# Side-chain changes in a minibinder against a Brassicaceae TIR domain

The target was a TIR domain-containing protein from the Brassicaceae, and the binder was a 63-residue minibinder.

Target sequence: MDLSSSSSRSWRFQVFPSFHGADVRVSFLSHLRKQFERNGIIMFNDQEIQRSQIIKPELTRAIQESRILIVVLSQSYASSSWCLNELVEILKCKETAGQIVMTIFYKVDPSDVRKQIGKFGEAFKKTCEGRTQAEIQSWTPFNFI

Starting binder: MSKEEKAAAKIKLLILKIINKASGDNAEIDYENGKATLYITDKKDKEEAKKRLEKIEKKLKKQ

Predicted structure:
């Protein structure tokens, strides 16, 4: 079935996945990509763009042009400022454009994520080392998950 | 249900089918405040899965 619907908008992607590759790429995301391809679901693929060539405006645009935004919250997700910045943009798009956000808690306790404790909280604290208070405060959207 | 919501529902079901059949992990949909959440647990760790389900049930009762 074609999930690209254009009653009032045209979507470049049907799905944008925000994830930490070390946790999920082989064990989960590769299976998801295969099945989405089989079902004609167009998903943003960062492997076609080398990581060193991905710039923030292109990621922001891909998020804004995706019908459904999938956030895969795993142990190391908060260890990446890229993931945290993507999450901020994703939640902004939900608020301003009404895009649908799907949250997947991958082998993590949702309570640990929301309270920023356990292994998830340790990863977040380490990412915050040496950052400005304004930047750290921008990354507290976990209360809304 | 809007076209976007119907598309999201179909994608959720596809994800659940993938998780339950291909990975051996359990999956559960938690629908709160207009968002969809999916829990993925390792089937080999039944005790942890049991504890997670108990926490979810307590959370749902508070609402």
């Amino acid at each position: 079935m074609d999930l690209s619907s254009s009653s009032s908008r045209s979507w470049r992607f049907q799905v944008f996945p925000s994830f930490h590759g070390a946790d999920v790429r082989v064990s989960f995301l590769s299976h998801l990509r295969k099945q989405f391809e089989r079902n004609g679901i167009i998903m943003f693929n960062d492997q076609e763009i080398q990581r060193s060539q991905i710039i923030k405006p292109e990621l922001t645009r891909a998020i804004q042009e995706s019908r459904i935004l999938i956030v895969v919250l795993s142990q190391s997700y908060a260890s990446s400022s890229w993931c945290l910045n993507e999450l901020v943009e994703i939640l902004k798009c939900k608020e301003t454009a009404g895009q649908i956000v799907m949250t997947i808690f991958y082998k993590v306790d949702p309570s640990d994520v929301r309270k920023q404790i356990g292994k998830f909280g340790e990863a977040f604290k380490k990412t915050c080392e040496g950052r400005t208070q304004a930047e750290i405060q921008s990354w507290t959207p976990f209360n809304f998950i | 249900m809007s076209k976007e919501e119907k598309a999201a529902a179909k994608i959720k079901l596809l994800i659940l089918k993938i998780i339950n059949k291909a990975s051996g992990d359990n999956a559960e949909i938690d629908y709160e405040n207009g968002k969809a959440t999916l829990y993925i647990t390792d089937k080999k760790d039944k005790e942890e899965a049991k504890k997670r389900l108990e926490k979810i049930e307590k959370k749902l009762k508070k609402q």

The target site combined a largely hydrophobic surface (F28, L32, F36, I68, M102, I104), bordered by polar H31, Q35 and N39, with a strand edge around T103 and F105. The starting binder laid its first helix on the surface and its second strand along the edge. All structures and outcomes here were computed, and none was measured experimentally. Each mutant was made from the current lead, initially the starting binder, and compared with it.

## 1. Position 38

Changing L to I at position 38 left computed binding about level, and the lead was kept. Both residues made backbone hydrogen bonds from the binder's strand to target T103 and F105, and both lay against I104. Binder E4 lost its salt bridge to target R67 at no evident cost.

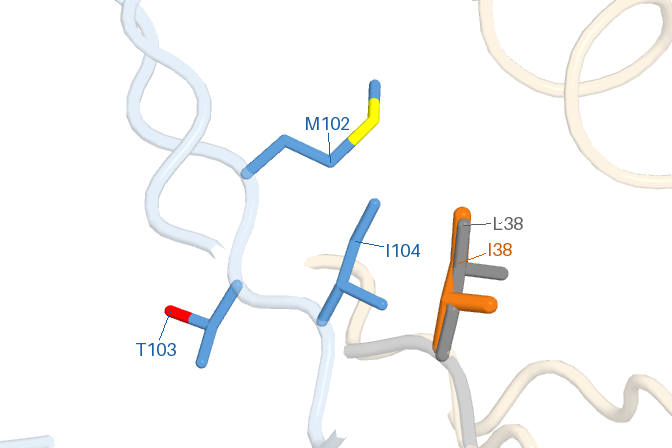
L to I at position 38 beside target M102, T103 and I104, with the old side chain gray, the new one orange and target residues blue. Here and below, any dashes link polar atoms that lie close in one sampled model; the text follows the consensus of the predictions, so the two can differ.

## 2. Position 18

With I to S at position 18, the mutant was a far better predicted binder and became the current lead. The isoleucine had rested on target H31, L32 and Q35. In a shifted pose, the serine met target F36 and hydrogen-bonded to N39. A small polar side chain probably let the helix settle differently while pairing with an amide at the site's rim.

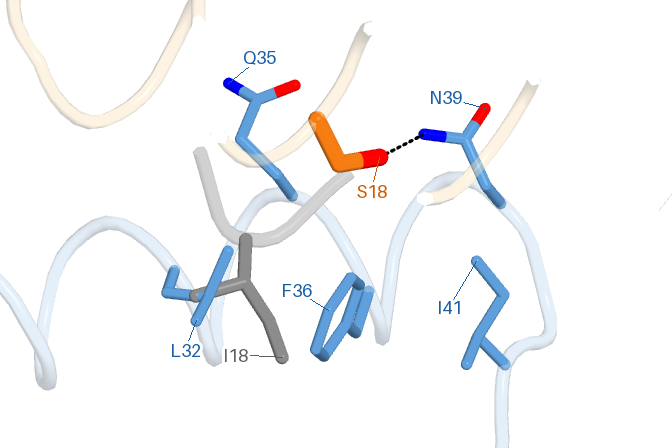
I to S at position 18 near target Q35, F36 and N39, with the old binder laid onto the new pose.

## 3. Positions 11 and 14

Together, I to K at position 11 and L to F at position 14 scored about level with the current lead and were not retained. The lysine only grazed target R67 and its neighbours, while the phenylalanine kept the leucine's contacts with target N39 and I41. The hydrogen bond from binder S18 disappeared, suggesting that it alone did not explain the serine's benefit.

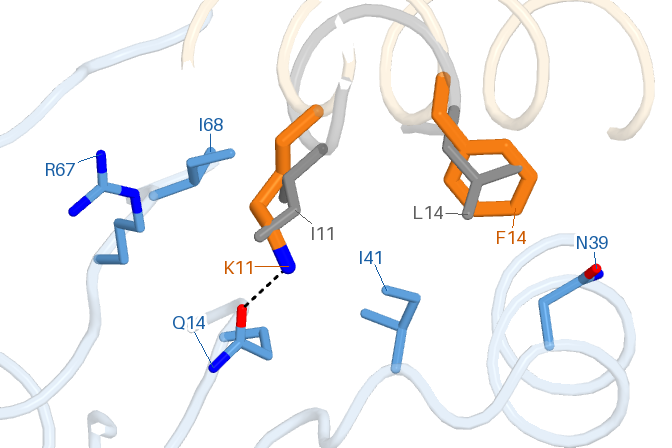
I to K at position 11 and L to F at position 14, with target N39, I41, R67 and I68.

## 4. Positions 18 and 19

Computed binding fell sharply with S to A at position 18 and I to M at position 19. The alanine, unable to hydrogen-bond to target N39 through its side chain, moved to F28, H31 and L32. The methionine kept target F28 but lost L32 and I104. The pose partly resembled the starting one, and either change could have been responsible.

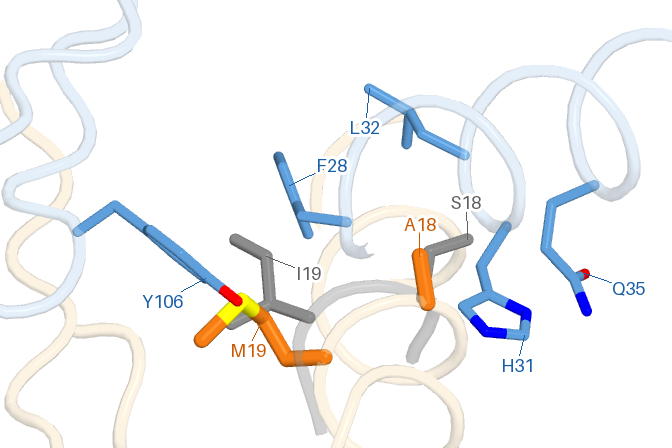
S to A at position 18 and I to M at position 19 near target F28, H31 and L32, with the old binder laid onto the new pose.

## 5. Position 40

Shortening I to V at position 40 was expected to reduce affinity. The valine preserved backbone bonds to target F105 and K107 and contacts with F28 and Y106, but no longer reached I104. The missing carbon probably left this hydrophobic junction underfilled.

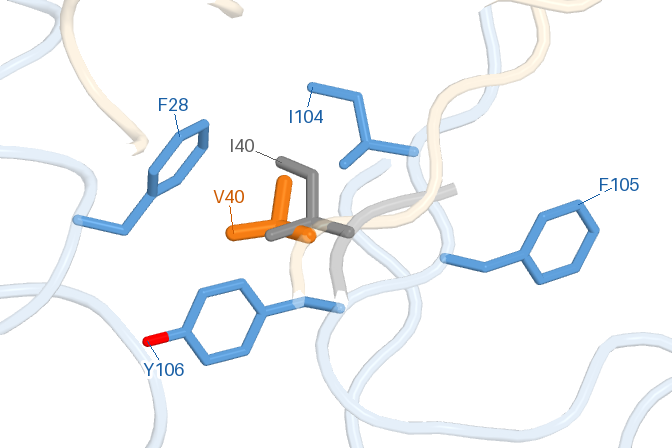
I to V at position 40, with target F28, I104, F105 and Y106.

## 6. Position 15

The mutant with I to V at position 15 was predicted to bind more tightly and became the current lead. The new valine stayed against target F36, I41, I68 and M102, giving up only the target's own V15. A shorter side chain may have fitted this hydrophobic pocket with less crowding.

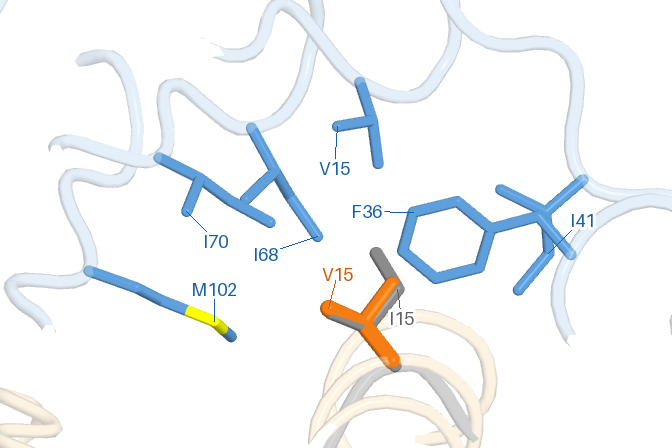
I to V at binder position 15, among target V15, F36, I41, I68 and M102.

## 7. Positions 4 and 15

Combining E to Q at position 4 with V to L at position 15 gave a much poorer predicted binder. No reliable pose emerged, so new contacts could not be assigned. Glutamine could not reproduce the lead's salt bridge to target R67, and leucine may have crowded the pocket by target F36, but the two effects were not separated.

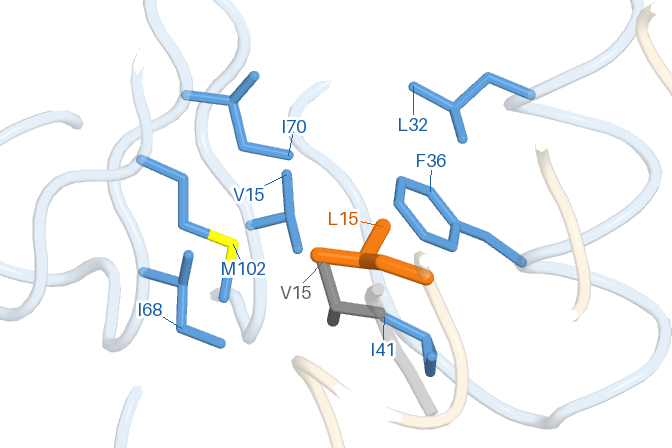
V to L at position 15 near target F36, I68 and M102, with the mutant laid onto the earlier design's pose.

## 8. Positions 25 and 38

Computed binding went up with D to G at position 25 and L to I at position 38, and both changes were carried forward. Loop position 25 had no stable target contact before or after. Position 38 retained its backbone bonds to target T103 and F105 and its contact with I104. The contacts therefore did not explain the gain.

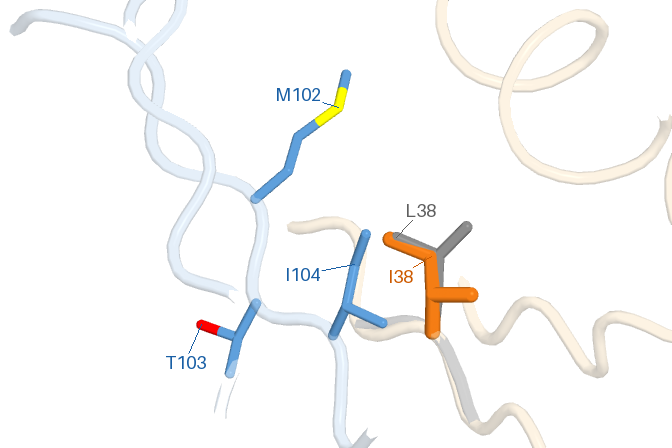
L to I at position 38, with target M102, T103 and I104.

## 9. Position 22

A to M at position 22 scored below the current lead. The methionine added target Q35 to the alanine's contacts with F28, H31 and L32. However, binder V15 lost target I68, binder S18 its bond to N39, and binder I19 its contact with F28. The long side chain may have propped the helix away from the surface.

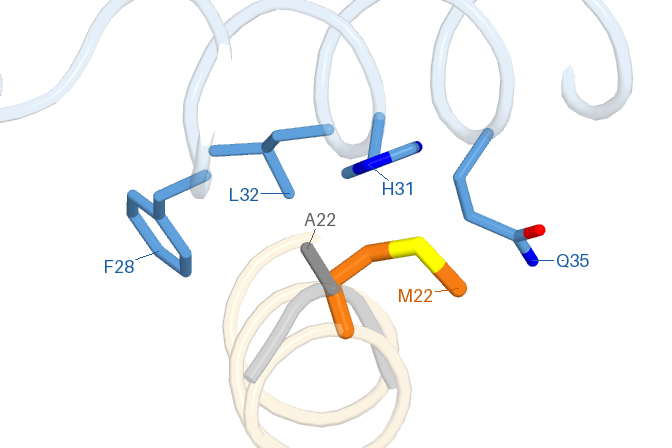
A to M at position 22, with target F28, H31, L32 and Q35.

## 10. Positions 4 and 22

E to F at position 4, paired with A to M at position 22, was expected to reduce affinity greatly. The phenylalanine lay on target R67, where the glutamate no longer had a lasting contact. The methionine touched target H31 and L32 but not F28, and binder S18 again lost its hydrogen bond. The drop exceeded that for methionine alone, suggesting an added cost from phenylalanine.

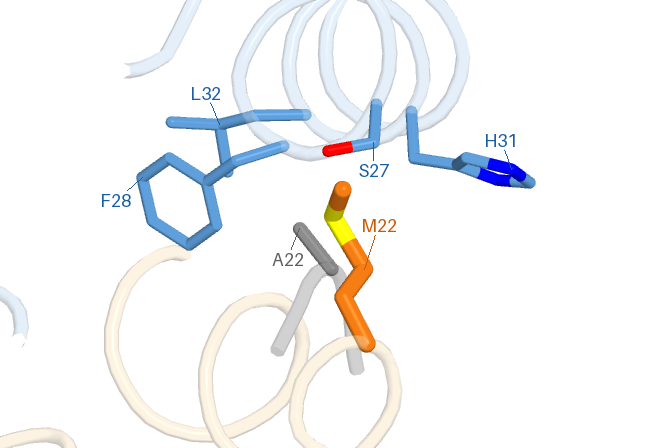
A to M at position 22, with target S27, F28, H31 and L32.

## 11. Positions 15 and 38

A mutant carrying V to I at position 15 and I to Y at position 38 was predicted to bind far more weakly. The isoleucine regained contact with target V15, the tyrosine kept the strand pairing and target I104, and binder S18 lost its bond to target N39. Isoleucine had already proved less favorable at position 15; whether the bulky tyrosine added to the loss was unresolved.

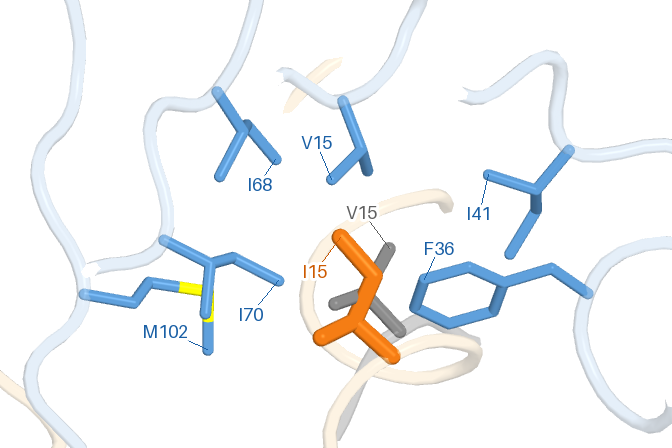
V to I at binder position 15, with target V15, F36, I68 and M102.

## 12. Position 38

Reverting I to L at position 38 lowered computed binding, although contacts with target T103, I104 and F105 were unchanged. This isolated a benefit of isoleucine in the current lead. Its beta-branched shape generally suits strands, but the same swap had been neutral in the starting binder, so any such advantage apparently depended on context.

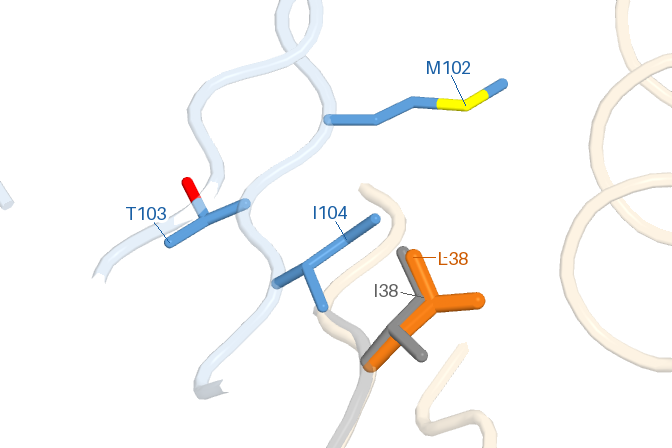
I to L at position 38, with target M102, T103 and I104.

## 13. Position 40

I to S at position 40 produced a poorer predicted binder. The serine touched only target K107, abandoning F28, I104, Y106 and both backbone bonds. The strand pairing slipped, with binder G34 now bonding to target T103 and binder A36 to F105. As with valine, the isoleucine's hydrophobic reach seemed to be missed.

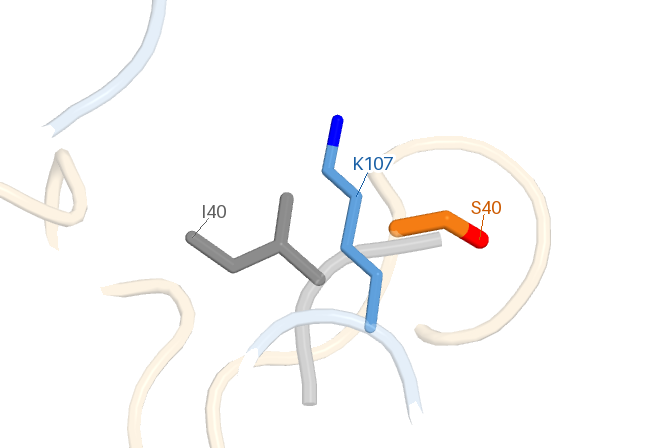
I to S at position 40 beside target K107, with the old binder laid onto the new pose.

## 14. Position 19

Computed binding dropped steeply with I to L at position 19. The leucine kept target F28 and I104 and added L32, so lost contacts could not account for the result. Its different branching may have fitted poorly within this helix as it stood.

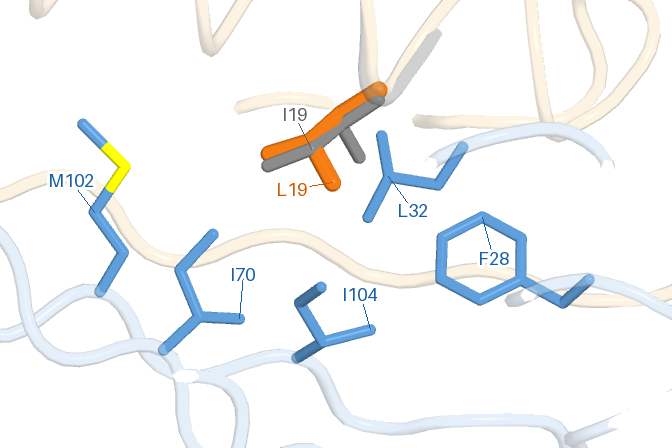
I to L at position 19, with target F28, L32 and I104.

## 15. Position 19

The I to M change at position 19 scored far below the current lead. Methionine also met target F28 and I104, while binder V15 lost target I68. Hydrophobicity alone appeared insufficient here, and this change could have explained much of the loss in mutant 4.

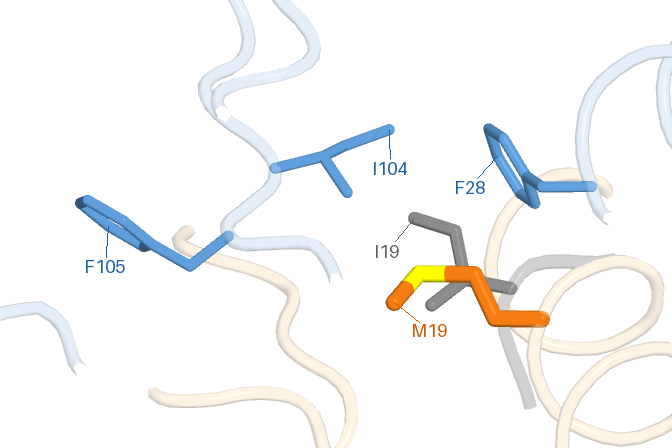
I to M at position 19 near target F28, I104 and F105, with the old binder laid onto the new pose.

## 16. Positions 19 and 23

With I to L at position 19 and S to A at position 23, predicted affinity was essentially unchanged, and the lead stayed. The leucine again met target F28, L32 and I104, while either residue at position 23 only brushed F28. Comparison with mutant 14 indicated that alanine offset the leucine's penalty, perhaps by stabilizing the helix one turn along, though the contacts gave no clear reason.

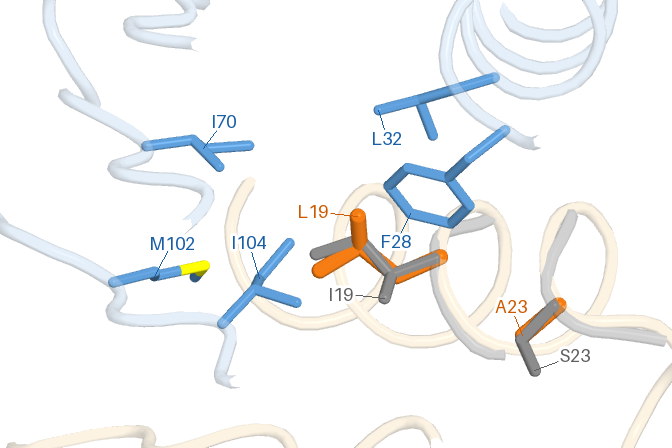
I to L at position 19 and S to A at position 23, with target F28, L32 and I104.

## 17. Positions 4 and 28

E to P at position 4 and E to L at position 28 were jointly expected to enhance affinity, and this mutant became the current lead. Neither position held a persistent target contact before or after, although binder D42 now lay against target K107. The loss of two negative charges or an effect on the binder's fold may have mattered, but neither change could be credited individually.

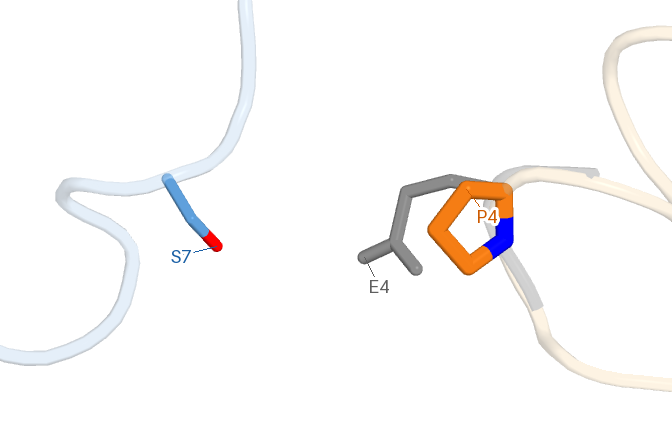
E to P at position 4, with target S7.

## 18. Positions 11 and 22

I to V at position 11 with A to V at position 22 made little difference to computed binding, and neither was kept. Position 11 stayed on target R67. The valine at position 22 added target Q35, while binder I19 lost target F28. Unlike with methionine, the hydrogen bond from binder S18 survived, suggesting room for modest extra bulk.

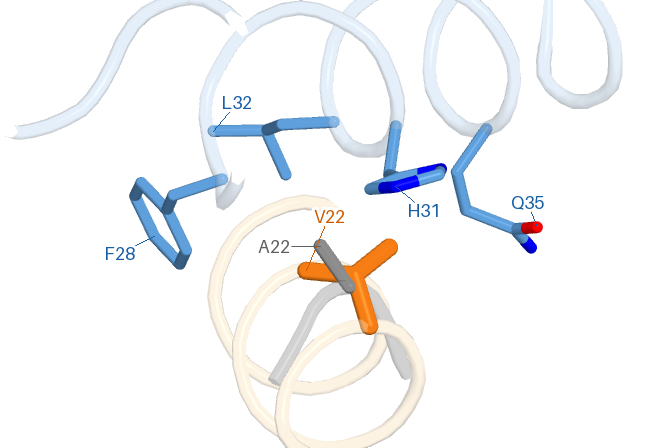
A to V at position 22, with target F28, H31, L32 and Q35.

## 19. Positions 15 and 16

The mutant with V to R at position 15 and L to M at position 16 was predicted to bind more weakly. The arginine kept target I68 but lost F36 and M102, and the methionine scarcely reached M102, where the leucine had rested. A long, charged residue probably suited the hydrophobic pocket poorly, although it was not tested alone.

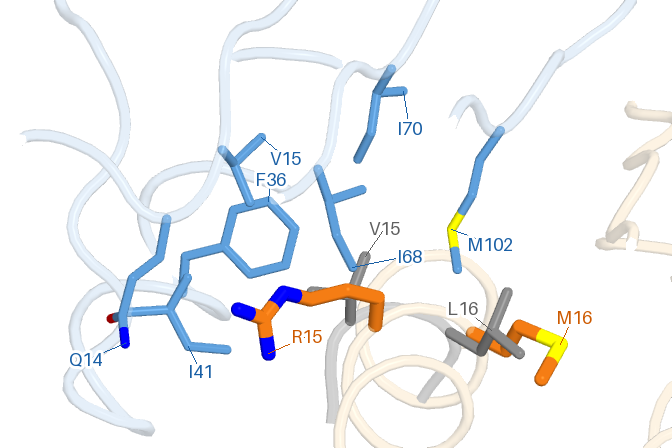
V to R at position 15 and L to M at position 16, with target F36, I68 and M102.

## What the predictions favored

The best design was mutant 17, a far better predicted binder than the start, with a confidently modelled interface. It carried P4, V15, S18, G25, L28 and I38.

Final binder: MSKPEKAAAKIKLLVLKSINKASGGNALIDYENGKATIYITDKKDKEEAKKRLEKIEKKLKKQ

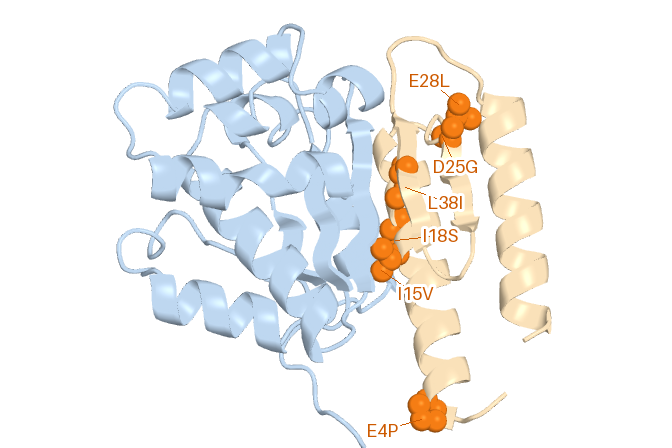
The final complex, with the target pale blue, the binder pale orange and side chains that differ from the start as orange spheres.

On the binder's helix, the predictions favored compact side chains: valine at position 15 against target F36, I68 and M102, serine at 18 beside target N39, and a small residue at 22 over target F28, H31 and L32. Position 19 preferred isoleucine against target F28 and I104, with leucine tolerated only alongside alanine at 23. Positions 11 and 14 appeared more permissive.

On the binder's strand, they favored backbone pairing with target T103, F105 and K107, with isoleucine at positions 38 and 40 covering target I104. Binder D42 added a salt bridge to target K107.

They argued against shortening position 40, placing methionine at 19 or 22 and, less directly, putting large or charged residues at 15. Additional contacts often failed to improve computed binding, and fit appeared to matter more than bulk.